The target is a DUF6809 family protein from Dysosmobacter sp. Its site is a largely helical surface on which aromatic and aliphatic side chains lie among charged ones, and the binder is a nanobody. All structures and binding effects described here are inferred by computation, and none has been observed.

Target sequence: MNDAFLTQLFYLALDATKPPADPRIQAAQQELQELERKWTQTMGPRFVERYQAAEYRANSWQEEAAFLQGLRWGVHLMLSALPYGSSSDTSAP

Starting nanobody: DVQLVESGGGLVQPGGSLRLSCAYSGSHVYLHKVDWYRQAPGKERELVAGIRRGFFGYADSTNYADSVKGRFTISRDSAKNTVYLQMNSLKPEDTAVYYCNALLRRGYDIPYYWGQGTQVTVSS

The two are predicted to dock like this:
């Protein structure tokens, strides 16, 4: 349940996140596309497809892990910013 | 269970258009990648177009075979769990069975699924 929910949240966040309008990212993506074209001409399309599929799977696991770790750090930061002593002491008498 | 259903094939005249759909369904199933392949009689199956879900910081990534660039457009609709292949300016050499190949996250696994294919015929 919790793992399924966090996975769902990850994909919802991906769909809600707009791609950045950053010229540096766009330029890097254009360079990658050009290199992919040359790579395909040199190594053949089947090799490149196999490589990209494996890289994509590894990246997808890393992205989800980074997302979840960011959530955990965000919670820890929020809890550290709360006045724990004043709130917990008044609740616990 | 995951279900992958292709649709939108048919007979069309040269210069015409078709839109193929690849719809996936299932509880807690998430799209990672969809490729459209085609296979004409007597030929090897070939990649036509692909789309990969963008992660944080990136838009979706698309790629096309040289023979279809500028004529075909791949796109996805997350709300409908569907990937589209818009095929414009169709030529007789586009005649083939078109297959959807989907990489879908299911639990801790990301298996591939194949559709059964949809026939596209371009003739006068």
């Amino acid at each position: 349940m919790n793992d399924a929910f966090l996975t769902q949240l990850f994909y919802l966040a991906l769909d809600a996140t707009k791609p950045p309008a950053d010229p540096r990212i766009q330029a890097a993506q254009q360079e990658l596309q050009e290199l992919e074209r040359k790579w395909t001409q040199t190594m053949g399309p089947r090799f490149v497809e196999r490589y990209q599929a494996a890289e994509y799977r590894a990246n997808s696991w890393q992205e989800e892990a980074a997302f979840l770790q960011g959530l955990r750090w965000g919670v820890h930061l929020m809890l550290s910013a709360l006045p724990y002593g004043s709130s917990s002491d008044t609740s616990a008498p | 269970d995951v279900q992958l259903v292709e649709s939108g094939g048919g007979l069309v005249q040269p210069g015409g258009s078709l839109r193929l759909s690849c719809a996936y369904s299932g509880s807690h199933v998430y799209l990672h990648k969809v490729d459209w392949y085609r296979q004409a009689p007597g030929k090897e199956r070939e990649l036509v177009a692909g789309i990969r879900r963008g992660f944080f910081g990136y838009a979706d990534s698309t790629n096309y075979a040289d023979s279809v660039k500028g004529r075909f457009t791949i796109s996805r609709d997350s709300a409908k769990n569907t990937v589209y292949l818009q095929m414009n300016s169709l030529k007789p050499e586009d005649t083939a069975v078109y297959y959807c190949n989907a990489l879908l996250r299911r639990g801790y696994d990301i298996p591939y699924y194949w559709g059964q294919g949809t026939q596209v015929t371009v003739s006068s």

Numbering is sequential along each chain, without an antibody scheme. Changed residues belong to the binder, and their contact partners to the target. The starting nanobody is the initial working design.

The first design has aspartate in place of Tyr30 and valine in place of His32 in CDR1, with methionine in place of Arg52 in CDR2. The predicted effect is negative. Both CDR1 rings originally lie against the target's Tyr11, with His32 hydrogen-bonding to it, while Arg52 only grazes the surface. Losing the rings may matter, but the variant cannot be placed reliably.

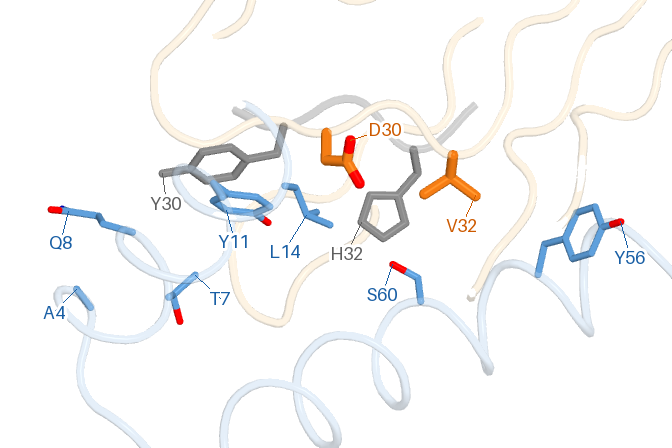
Aspartate in place of Tyr30 and valine in place of His32 near the target's Tyr11 and Tyr56, with old side chains gray, new ones orange and target residues blue. In every panel, a dashed line is a polar contact in that particular model; the text counts only contacts that most of the models share.

With leucine in place of Phe55 (CDR2) and arginine in place of Tyr108 (CDR3), the design scores level with the start. Leucine rests against the target's Glu63 as phenylalanine does, while arginine gives up a hydrogen bond to Asp3 and merely brushes Trp61. Neither ring appears essential here.

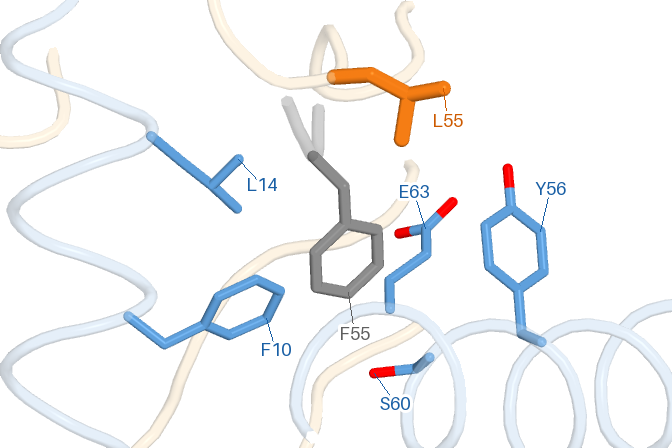
Leucine in place of Phe55, with the target's Tyr56, Ser60 and Glu63.

Glycine in place of Pro111 and histidine in place of Tyr112, both in CDR3, leave the prediction essentially unchanged. Position 111 stays marginal to the interface. Histidine settles against the target's Glu49 and Ala53, where tyrosine only skims Ala53, without evident benefit.

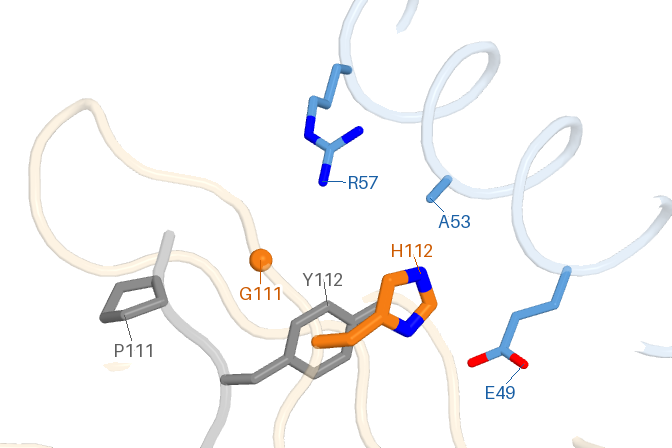
Histidine in place of Tyr112 and glycine in place of Pro111, by the target's Glu49, Ala53 and Arg57.

Asparagine in place of Ile110 and glutamate in place of Pro111, in the same loop, have a neutral predicted effect. Asparagine lies closer against the target's Arg57 than isoleucine does, but glutamate, like proline, finds no lasting partner. The starting nanobody remains the working design.

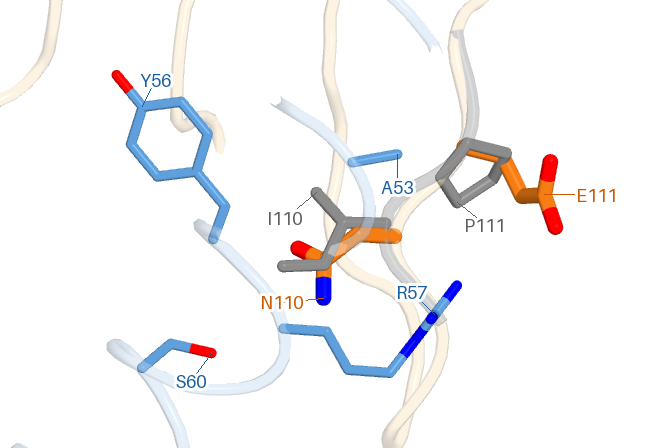
Asparagine in place of Ile110 and glutamate in place of Pro111 near the target's Arg57 and Ser60, with the old binder overlaid on the new pose.

A design with tyrosine in place of Arg52 (CDR2) and asparagine in place of Tyr108 (CDR3) outperforms the start in silico and becomes the working design. Tyr52 packs against the target's Tyr56, which arginine scarcely reaches, although the binder's Leu103 loses that contact. Asn108 forfeits the bond to Asp3. The aromatic pairing is a plausible source of the gain, though it is not tested alone.

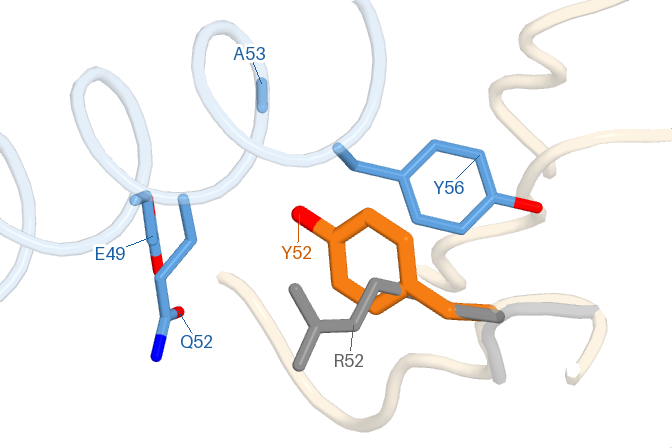
Tyrosine in place of Arg52, beside the target's Gln52 and Tyr56.

The next design has histidine in place of Tyr30 (CDR1), with arginine in place of Gly54 and tryptophan in place of Phe56 (CDR2). It scores above the working design, and all three changes are kept. Where glycine hardly meets the target, Arg54 lies along Leu32 and forms salt bridges with Glu36 and Glu55. Trp56 retains contact with Leu14 and Thr17, exchanges Phe10, Ala13 and Phe67 for Pro19, and bonds through its backbone to Glu63. His30 leaves Thr7 and Gln8, stays on Tyr11 and hydrogen-bonds to Asp15. The whole pose shifts, parting the binder's His32 from Tyr11 and pairing its Lys33 with Glu49, so the gain cannot be assigned to one change.

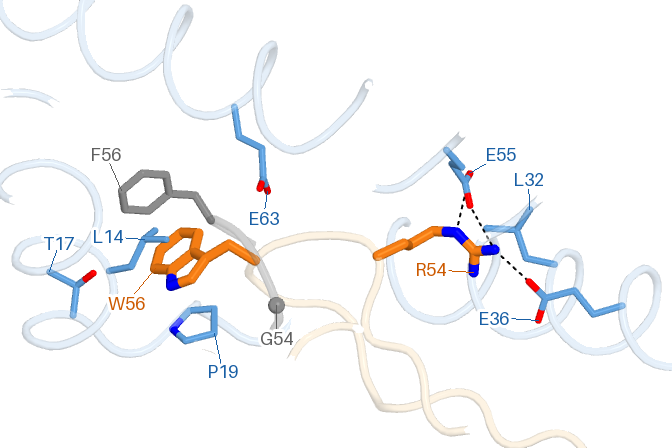
Tryptophan in place of Phe56 and arginine in place of Gly54, among the target's Leu14, Thr17, Pro19, Leu32, Glu36 and Glu55.

For serine in place of Val29 and aspartate in place of His32, both in CDR1, the predicted effect is positive, and the pair is carried forward. Aspartate preserves histidine's packing on the target's Tyr56 and adds a hydrogen bond, as suits a carboxylate beside a tyrosine. Ser29 just reaches Tyr11, where valine has no stable contact. Elsewhere, the binder's Arg105 gains hydrogen bonding to Ser60, while some framework contacts lapse.

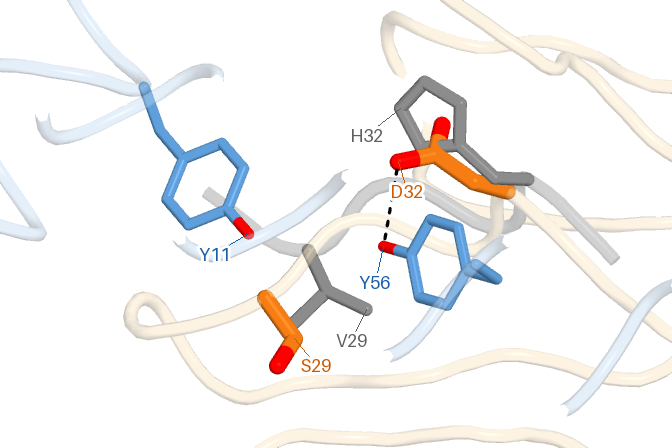
Aspartate in place of His32 and serine in place of Val29, with the target's Tyr11 and Tyr56.

Glycine in place of Arg54 (CDR2), together with histidine in place of Tyr112 (CDR3), scores far below the working design. Glycine has no side chain to reach the target's Leu32, Glu36 or Glu55. Histidine loses the hydrogen bond to Glu49 and the packing that Tyr112 has by now acquired, so its earlier tolerance may not extend to this pose. Both losses could contribute.

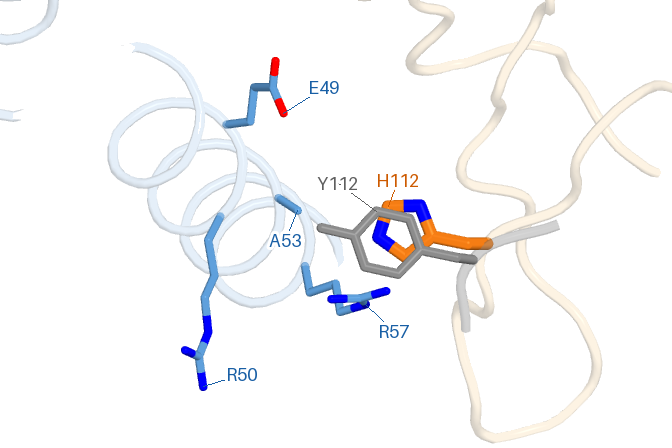
Histidine in place of Tyr112, near the target's Glu49, Ala53 and Arg57.

With isoleucine in place of Phe55 and methionine in place of Tyr58, both in CDR2, the design outperforms the working design in silico and succeeds it. Methionine keeps tyrosine's contacts with the target's Ile25 and Gln29 and also reaches Leu32, perhaps because a flexible nonpolar chain follows this helix more closely than a rigid ring. Ile55 gives up packing on Asn59 and only grazes Glu63.

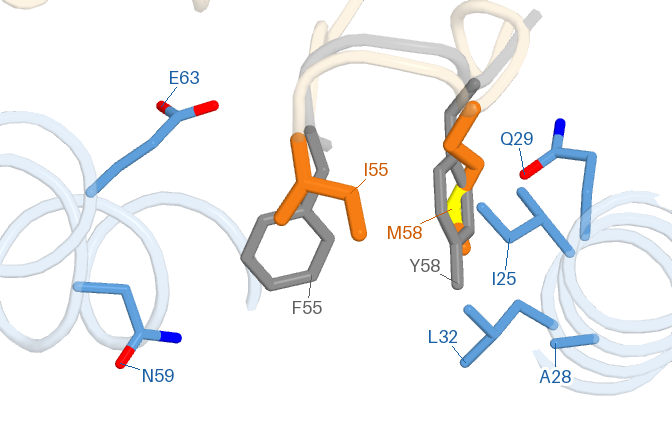
Methionine in place of Tyr58 and isoleucine in place of Phe55, with the target's Ile25, Gln29, Leu32, Asn59 and Glu63.

Methionine in place of Arg54 and threonine in place of Ala59, again in CDR2, have a strongly negative predicted effect. Methionine is long but uncharged, and it lies against the target's Asn59, abandoning Leu32 and the salt bridges to Glu36 and Glu55. Threonine loses alanine's packing and backbone bond to Gln29. Both designs that remove Arg54 fall steeply, suggesting that its charge matters, although each carries a second change.

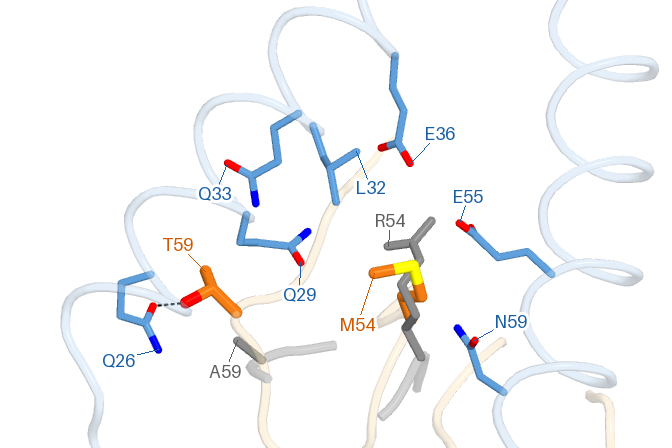
Methionine in place of Arg54 and threonine in place of Ala59, with the target's Gln29, Glu36, Glu55 and Asn59.

Histidine in place of Tyr52 and threonine in place of Ile55 yield a CDR2 variant that underperforms in silico. Tyrosine spans the target's Gln52, Glu55 and Tyr56 and hydrogen-bonds to Glu55, whereas the shorter histidine retains only Gln52. The binder's Arg54 also loses Glu55. Position 55 remains at the fringe of the site.

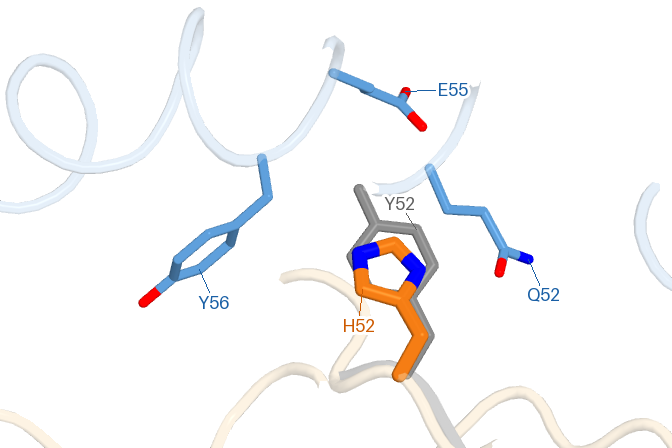
Histidine in place of Tyr52, beside the target's Gln52, Glu55 and Tyr56.

Tyrosine in place of both His30 (CDR1) and Met58 (CDR2) scores below the working design. Tyr30 keeps contact with the target's Tyr11 and adds a hydrogen bond to Asp15, but Tyr58 misses Leu32, and the binder's Arg53 loses its salt bridge to Glu63. The result is consistent with a preference for methionine at 58, without isolating it.

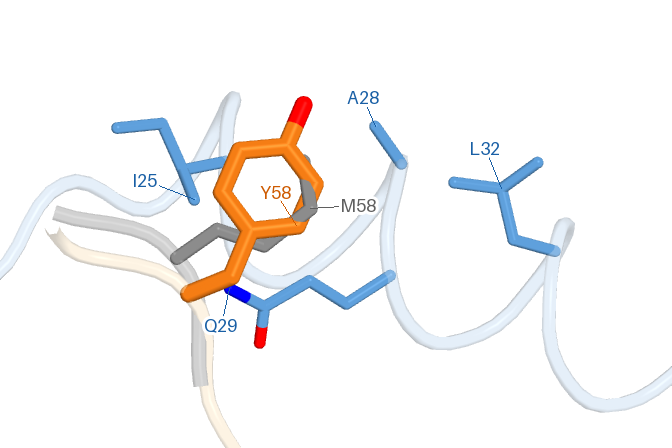
Tyrosine in place of Met58, with the target's Ile25, Gln29 and Leu32.

When histidine in place of Tyr52 is paired with serine in place of Ile55, the predicted effect is negative. Serine, like isoleucine, makes only glancing contact with the target's Glu63. Histidine again holds only Gln52, and the binder's Arg54 again parts from Glu55, which suggests that Tyr52 helps to support that salt bridge.

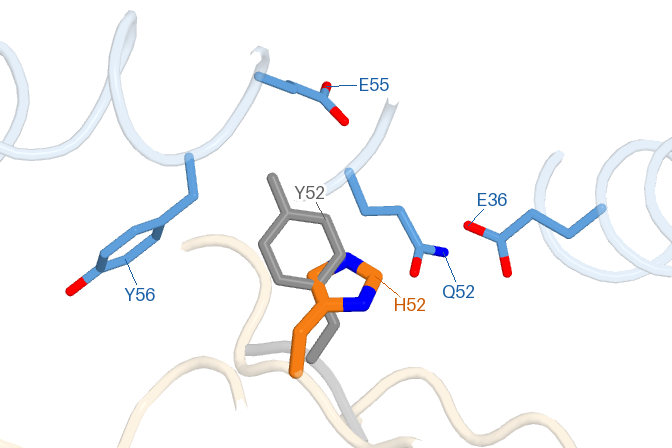
Histidine in place of Tyr52, with the target's Glu36, Gln52, Glu55 and Tyr56.

A design with tyrosine in place of His30, glutamate in place of Tyr52 and tyrosine in place of Met58 underperforms by a wide margin in silico. No dependable pose emerges, so its contacts cannot be read. The two tyrosines alone cost less, which implicates Glu52. It plausibly removes the ring from the target's Tyr56 and sets a negative charge near Glu55.

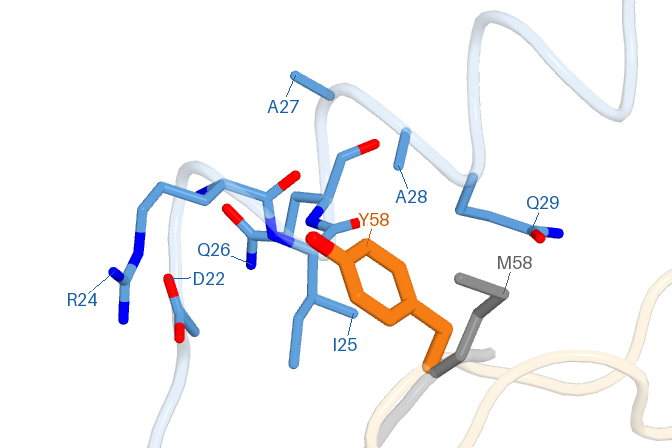
Tyrosine in place of Met58 near the target's Ile25 and Gln29, with the variant overlaid on the earlier design's pose.

In CDR3, valine in place of Leu103, glutamine in place of Arg105 and tyrosine in place of Asn108 together score below the working design. The smaller valine keeps the target's Tyr56 but loses Ala53. Glutamine hydrogen-bonds to Tyr11 and Glu64, yet lacks arginine's salt bridge to Glu64 and its contacts with Ser60 and Trp61. Tyr108 regains Asp3, apparently without offsetting these losses.

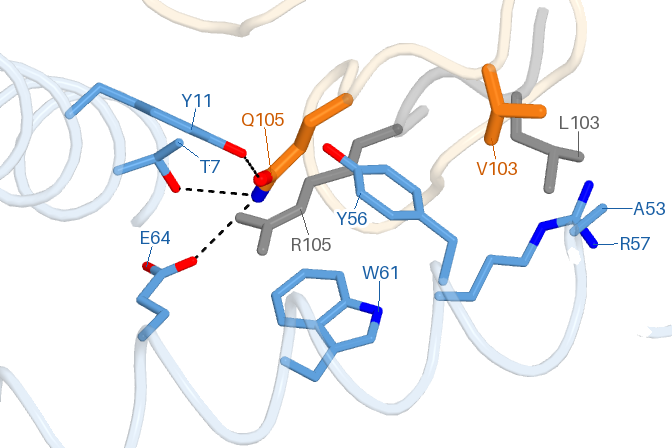
Glutamine in place of Arg105 and valine in place of Leu103, with the target's Tyr11, Ala53, Tyr56, Trp61 and Glu64.

Glycine in place of Asp32 and serine in place of Asp35 (CDR1), with histidine in place of Tyr52 (CDR2), have a negative predicted effect. Serine replaces a like-charge approach to the target's Glu49 with a hydrogen bond, which should help. However, glycine and histidine both let go of Tyr56, and histidine loses Glu55 as well, so any benefit may be masked.

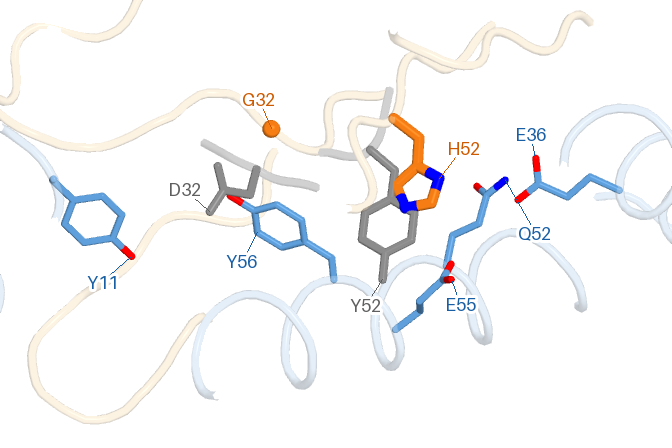
Histidine in place of Tyr52 and glycine in place of Asp32, with the target's Gln52, Glu55 and Tyr56.

The best design overall is the working design that introduces Ile55 and Met58, and it also carries Ser29, His30, Asp32, Tyr52, Arg54, Trp56 and Asn108. It scores far above the start, with a confidently predicted interface.

Its sequence is: DVQLVESGGGLVQPGGSLRLSCAYSGSHSHLDKVDWYRQAPGKERELVAGIYRRIWGMADSTNYADSVKGRFTISRDSAKNTVYLQMNSLKPEDTAVYYCNALLRRGNDIPYYWGQGTQVTVSS

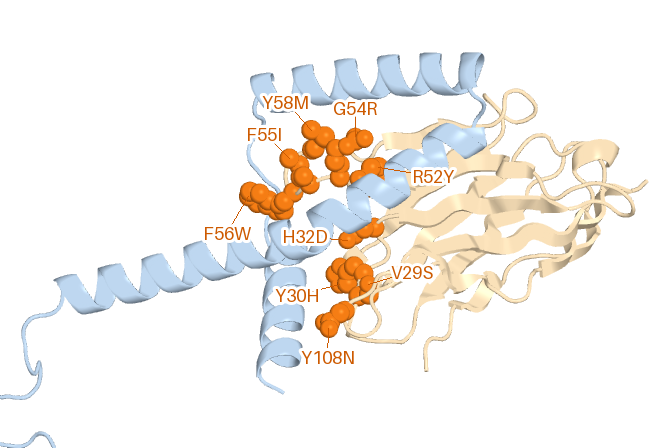
The whole final complex, with the target pale blue, the binder pale orange and side chains that differ from the start as orange spheres.

For this target, the predictions favor an interface centered on CDR2. Arginine at 54 bridges the target's Glu36 and Glu55, and tyrosine at 52 covers Tyr56 while bonding to Glu55. Beside them, a large aromatic at 56 lies over Leu14, Thr17 and Pro19, and a flexible nonpolar chain at 58 reaches Ile25 and Leu32. Support comes from a hydrogen-bond acceptor at 32 for the target's Tyr56, arginine at 105 for Glu64, and tyrosine at 112 for Glu49.

The predictions disfavor an uncharged residue at 54, histidine or especially glutamate at 52, and combinations that strip contacts from the target's Tyr56 or Glu64. Binder positions 55, 108 and 111 contribute little direct contact and appear more tolerant. Because every design combines changes, these preferences remain inferences from the series as a whole.